How does a small protein grip a strand made of glycines and short side chains? Such a site offers little to bury, so a binder must combine backbone hydrogen bonds with whatever packing the surroundings allow. Here the target is a Vibrio tail assembly protein, and the binder is a 77-residue minibinder. The structures are models, and every effect on binding comes from a calculation rather than an experiment.

Target sequence: MAFQFSPQDRMITVYHLCELGTLLGGSDMLIEAHTGLPAMSTHIKPPPQQAGKTCRFTGTQWEYVIDYRGKRAYCKDRNGEDYDITALGPLPDTHTLLVPAPMDQWDDTAGTWVVNVALKKQALTETEITWQRQQVAKVEEAINHYQQDRAIPEHYSNLRVTTFTDDQYYQLLQDRKRLVDYVKHPDFPECGRPTLSGWV

Starting binder: SSLLSSEEVLERFKSFSPKKQRAAMKVMRKLGKEFGIKFFFNDGDLPEFLEVLLKPYGKRIIKVFEKAMEYVEEYYN

The predicted pose of the binder on its target:
Amino acid sequence: MAFQFSPQDRMITVYHLCELGTLLGGSDMLIEAHTGLPAMSTHIKPPPQQAGKTCRFTGTQWEYVIDYRGKRAYCKDRNGEDYDITALGPLPDTHTLLVPAPMDQWDDTAGTWVVNVALKKQALTETEITWQRQQVAKVEEAINHYQQDRAIPEHYSNLRVTTFTDDQYYQLLQDRKRLVDYVKHPDFPECGRPTLSGWV
Amino acid sequence: SSLLSSEEVLERFKSFSPKKQRAAMKVMRKLGKEFGIKFFFNDGDLPEFLEVLLKPYGKRIIKVFEKAMEYVEEYYN
């Protein structure tokens, strides 16, 4: 598709290319007699725009190419690297545009993300053990303070640090029992958190 | 006040958000007709396209850019 030189100056529409050969835009330009086109340009009109594609000039013709630039590619192997797409063309088979949830794994048969049940259970287990340890620490601190206060004679009662009643104390003992039993439950961590008294 | 250089125009344009770049280029297209500049542009790669326009049009496209900034700076900060 060679550009034909002219013995006359003329105004023509010139289509400008980036270094990748894709269309930047076009402008009307004066092309002087006996001269060619500017570098990185063509006189050949590009085809109509299509969503999700761009036009790239091969040197002789335009072709549509897949254009995911500005989107993120997610590795189907969760140990692999995600990346921001800066290249034209289809994704490699190792990656997808579909955004995974934190506990997803890729299912090649379904062509989509599915929940990794084992990983989700492991993460929940760690979360619930941490929560239970924190609750036990709070409840045992309150129990210990109540017991220490009870050893303080009445004429030193201003040295006490709690105001729990005997009934509240027994509710704290029940809270501790429920927390200890929680992590031993056959369905832990999926059995649900125990209901506690709320005194701590 | 003197015209910006081509390098100053590109530097300033590159500092704009993508939305502001697109708005500026639209205004430049409309204003450019008064300066004998007729062009169209694709989405994306707008700084590269402006660099291409700066070569053949020189000071005319710089004047158009400066006029366009009067509208774009007031509306798009």

Initially, binder K38, F40 and N42 make backbone hydrogen bonds with target D28, G26 and L24, laying the binder's strand alongside the target's. The binder's third helix covers target H16, L24, G25 and M29. Each candidate carries mutations in the parent sequence, the best binder so far, and is compared with it.

F39L with N42T is predicted to weaken binding. In the parent, F39 lies against target S27, while loop residue N42 hydrogen-bonds to target Q49 and the backbone of L23. Threonine may be too short for those bonds, but the candidate has no reliable pose, so the cause is uncertain.

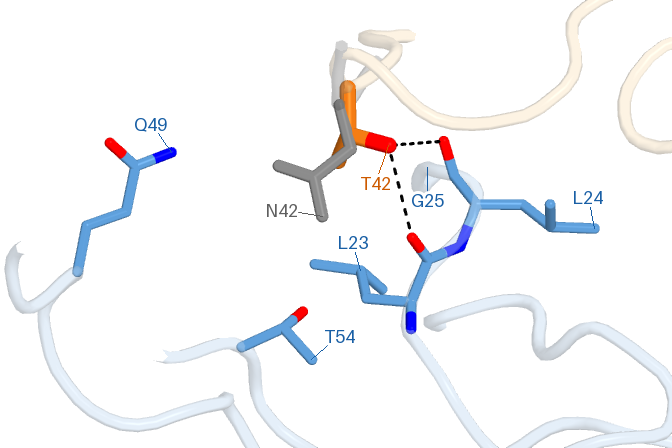
N42T near target L23, L24, Q49 and T54, with the old side chain gray, the new one orange and target residues blue. Only one of the repeated predictions is pictured each time, with dashes for its possible hydrogen bonds; a bond that most other predictions lack is treated as absent in the text.

K38N with G44Y is a predicted gain for binding. Strand residue N38 keeps lysine's backbone bond and packing with target D28. In the loop, where glycine made no steady contact, Y44 rests on target R69 and hydrogen-bonds to its backbone. Aromatic rings suit arginine's flat surface, which may explain the gain, though neither mutation is tested alone. Both enter the parent sequence.

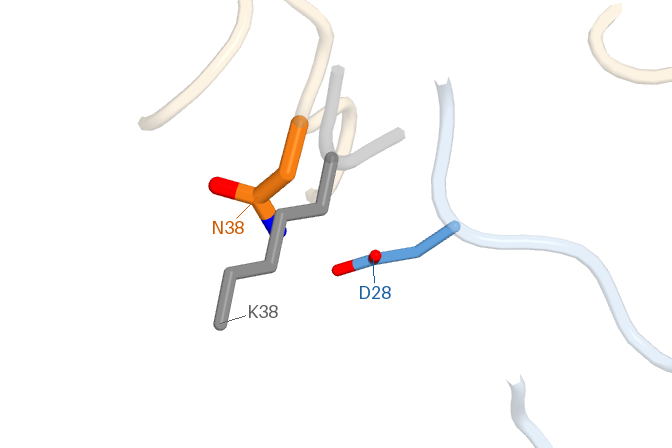
K38N beside target D28.

The candidate with Y44N and F49Y is expected to bind far less strongly than its parent. N44 still touches target R69 but loses the hydrogen bond. On the third helix, Y49 retains phenylalanine's packing on target H16, L24 and G25 and adds a bond to the G26 backbone. Burying a hydroxyl means stripping away its water, a cost the new bond may not repay.

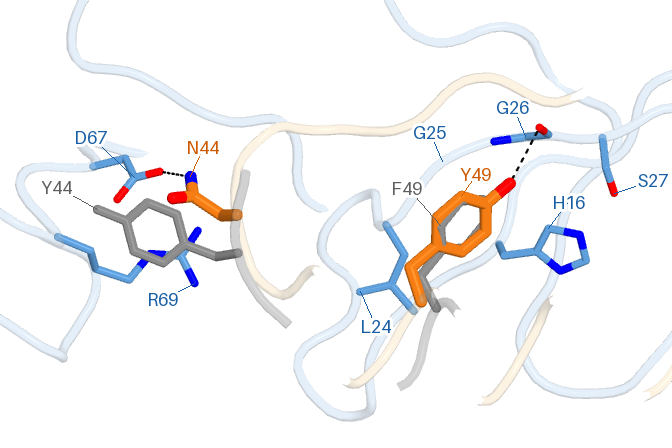
F49Y and Y44N with target H16, L24, G25, G26 and R69.

L53Y with P56L weakens predicted binding. On the third helix, L53 only grazed target S27, whereas Y53 packs on H16 and S27 and hydrogen-bonds to G26 and S27. L56 adds target P38 to proline's contact with M29. However, binder F49 loses target H16, and binder Y57 trades its bond to the target's D28 backbone for one to S27. The added bulk may displace useful neighbors.

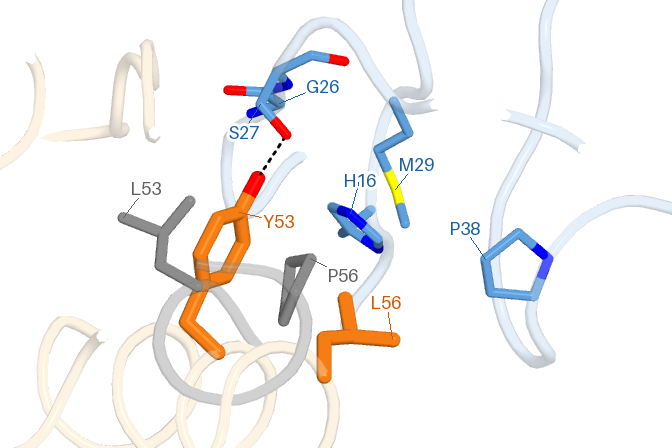
L53Y and P56L among target H16, G26, S27, M29 and P38.

F40Y with F49Y is a large loss for modelled binding. The parent's rings cover the target's glycines, F40 touching Y15, G25 and G26, and F49 touching H16, L24 and G25. Two added hydroxyls might crowd this surface, but no dependable pose emerges to show it.

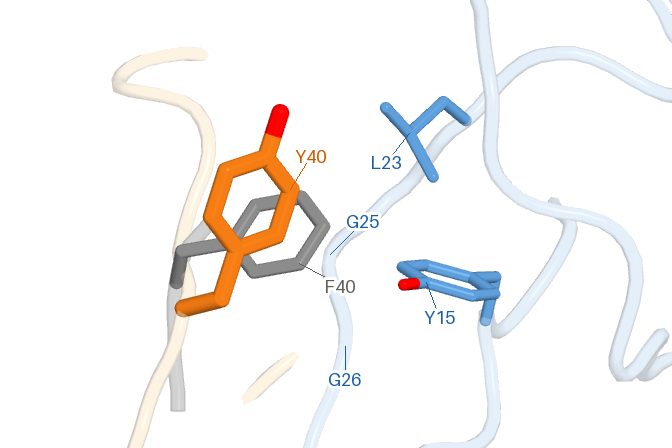
F40Y near target Y15, L23, G25 and G26.

With E48D and F49Y, the candidate is predicted to bind less strongly than the parent. Helix residue E48 reached target C18 and L24, while the shorter aspartate merely brushes L24. Y49 again bonds to the target's G26 backbone, without rescuing the pair.

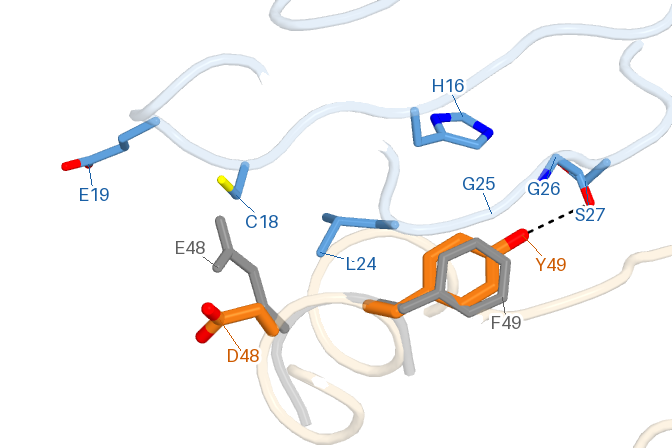
F49Y and E48D with target H16, C18, L24 and G26.

D45V with F49Y is also computed to weaken binding. Loop residue V45 touches target L24 as aspartate did, and Y49 repeats its bond to G26. Although a few contacts form elsewhere, binder N42 loses its bonds to the target's L23 and L24 backbone, suggesting a disturbed loop. Every candidate carrying F49Y has lost ground, which casts suspicion on it without isolating it.

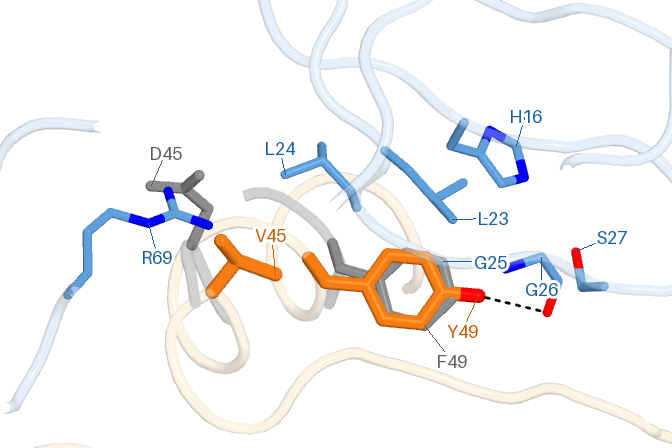
F49Y and D45V with target H16, L24, G26 and R69.

F39N with F40M is a large predicted loss. It removes adjacent strand rings that lay on target S27 and on Y15, G25 and G26. Asparagine favors strands less than phenylalanine does, which could matter, but the model cannot place this candidate with confidence.

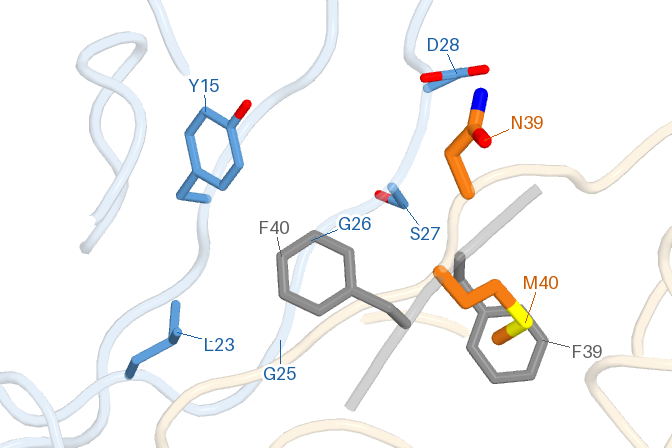
F40M and F39N, laid onto the parent's pose, near target Y15, G25, G26 and S27.

The candidate with F41P and P56H is expected to bind more strongly than the parent. Strand position 41 only skims target L24 and G25 with either side chain, while H56 extends the helix's reach from target M29 to P38. Binder N38 and Y57 gain hydrogen bonds to target D28 and S27, and binder F40 exchanges target G25 for T13; binder D45 and F49 each lose a packing contact. L56 also reached target P38 in a losing candidate, so that contact is no guarantee. Both mutations are carried forward.

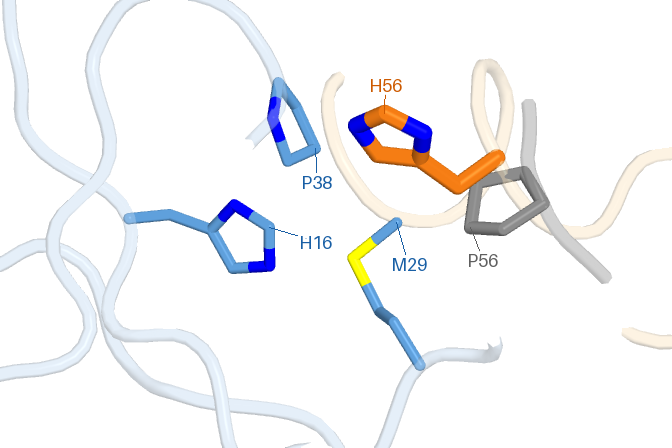
P56H beside target H16, M29 and P38.

R29E with F40E has little effect on predicted binding. Position 29, on the second helix, has no steady target contact either way. E40 gives up the ring's packing on target T13, Y15 and G26 but preserves the backbone bond to G26. The contacts do not explain why this costs so little. The parent stays unchanged.

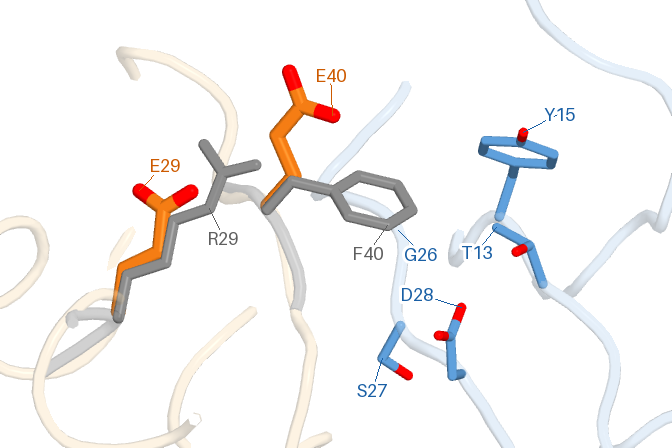
F40E and R29E, with target T13, Y15 and G26.

F39M with F49L is a large loss for computed binding. M39 scarcely meets target S27, where phenylalanine packed, although L49 keeps target L24 and G25 and adds H16. Binder F40 slips off target T13 and Y15, and binder Y57 loses its bond to S27. Removing both rings may loosen the strand's seating.

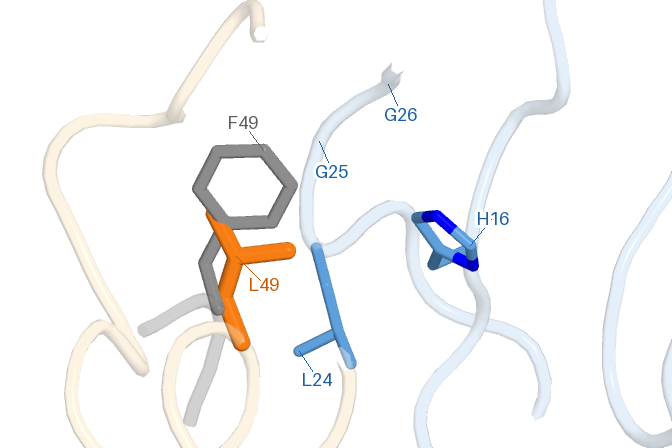
F49L against target H16, L24, G25 and G26.

With P41D and F49M, predicted binding is about as strong as the parent's. D41 remains marginal to the interface, and M49 preserves the packing on target L24 and G25, though a few contacts elsewhere lapse. Flexible, nonpolar methionine may be a workable substitute for the ring. Neither mutation is kept.

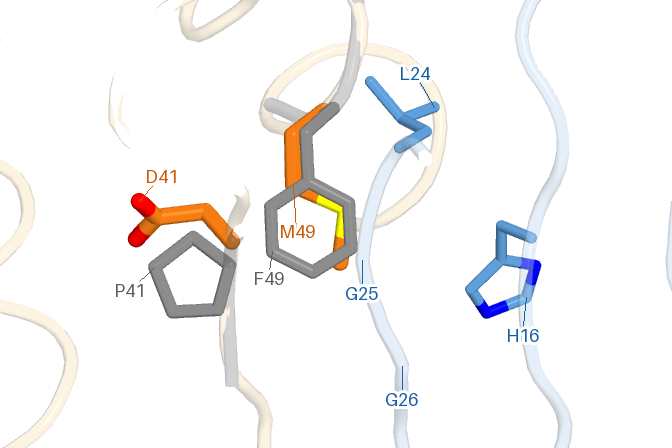
F49M and P41D near target H16, L24, G25 and G26.

F39Y with V52D greatly weakens modelled binding. Y39 still lies on target S27, but helix residue 52 goes from packing on target H16 to hardly touching it, and binder Y57 loses its bond to S27. A charged group plausibly fits poorly where valine supplied a nonpolar surface.

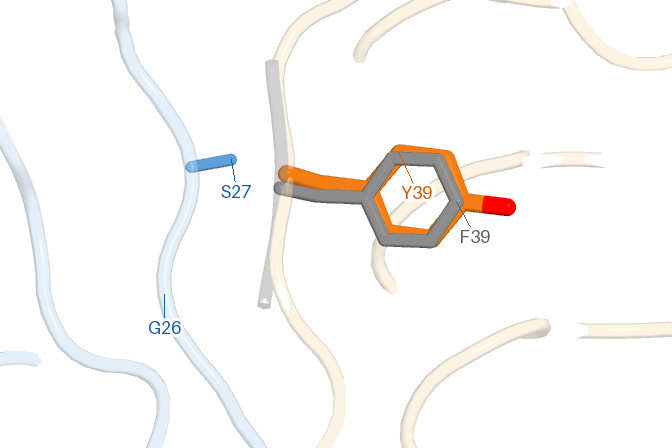
F39Y beside target G26 and S27.

F39Y with Y44M is roughly binding-neutral in the prediction, leaving the parent in place. Y39 keeps target S27, and M44 packs on target R69 as tyrosine does. Since F39Y is tolerated here, V52D becomes the likelier cause of the previous loss.

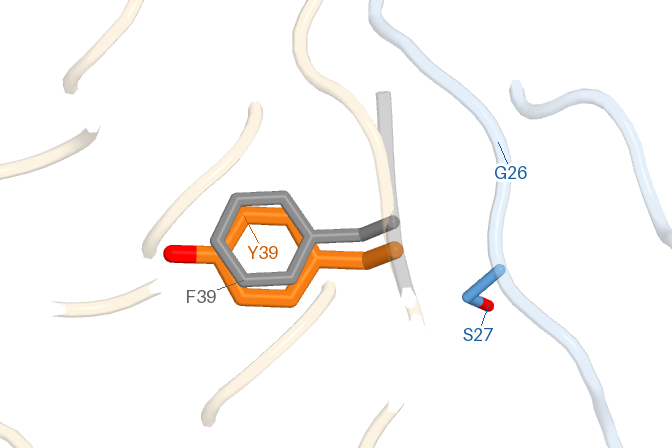
F39Y, in the Y44M candidate, with target G26 and S27.

The candidate with F40V and F49L is expected to bind less strongly than the parent. V40 retains only the backbone bond to target G26, L49 covers target L24 but not G25, and binder N38 and Y57 lose side-chain bonds to the target. Because E40 shed the same packing at little cost, leucine at 49 or the combination may be responsible.

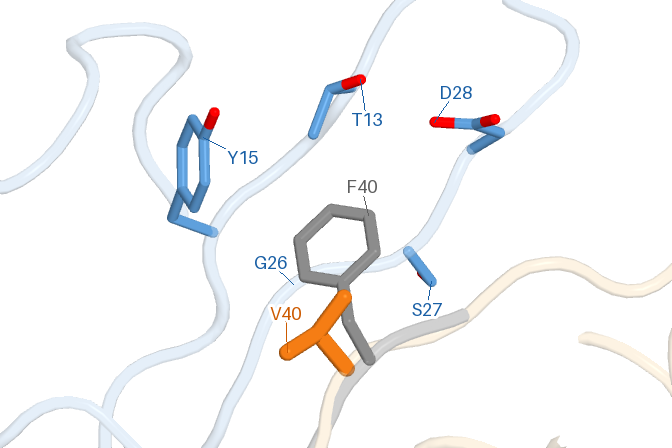
F40V near target T13, Y15 and G26.

R12K with D45P improves predicted binding. Position 12, on the first helix, has no steady target contact before or after. P45 gives up the salt bridge that D45 makes with target R69 in this parent and packs on target L24, while binder N42 gains a hydrogen bond to target T54. Proline may stiffen the loop in a useful shape, though its effect is not separated from R12K. Both mutations are kept.

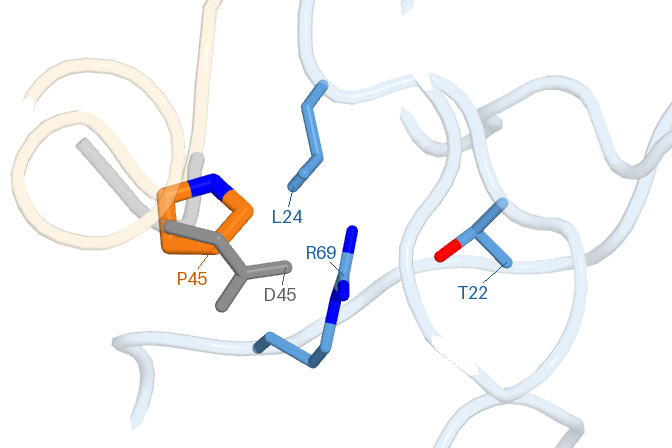
D45P among target T22, L24 and R69.

This candidate is the best overall, combining R12K, K38N, F41P, G44Y, D45P and P56H. Its modelled interface is confident, and it is predicted to bind far better than the starting design.

Final binder: SSLLSSEEVLEKFKSFSPKKQRAAMKVMRKLGKEFGINFFPNDYPLPEFLEVLLKHYGKRIIKVFEKAMEYVEEYYN

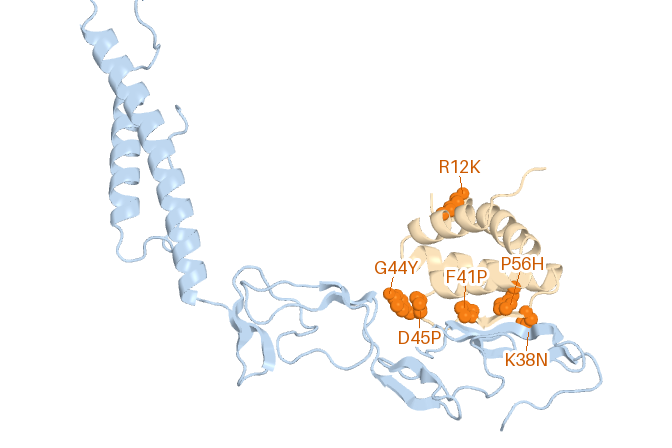
The final complex, with the target pale blue, the binder pale orange and side chains that differ from the start as orange spheres.

For this target, the predictions favor backbone pairing from binder positions 38, 40 and 42 to target D28, G26 and L24, with asparagines at 38 and 42 adding side-chain bonds. They favor an aromatic ring at 39 over target S27, and phenylalanine at 40, although glutamate there was tolerated in one pairing. In the loop, they favor tyrosine or methionine at 44 against target R69 and proline at 45 against L24.

On the helix, the favored arrangement is phenylalanine or perhaps methionine at 49 over target L24 and G25, valine at 52 against H16, histidine at 56 against M29 and P38, and Y57 bonding to S27 and D28. Since every mutation came paired, the warnings are tentative: avoid tyrosine or leucine at 49, aspartate at 52, loss of the ring at 39, and extra bulk that gains hydrogen bonds while displacing established contacts.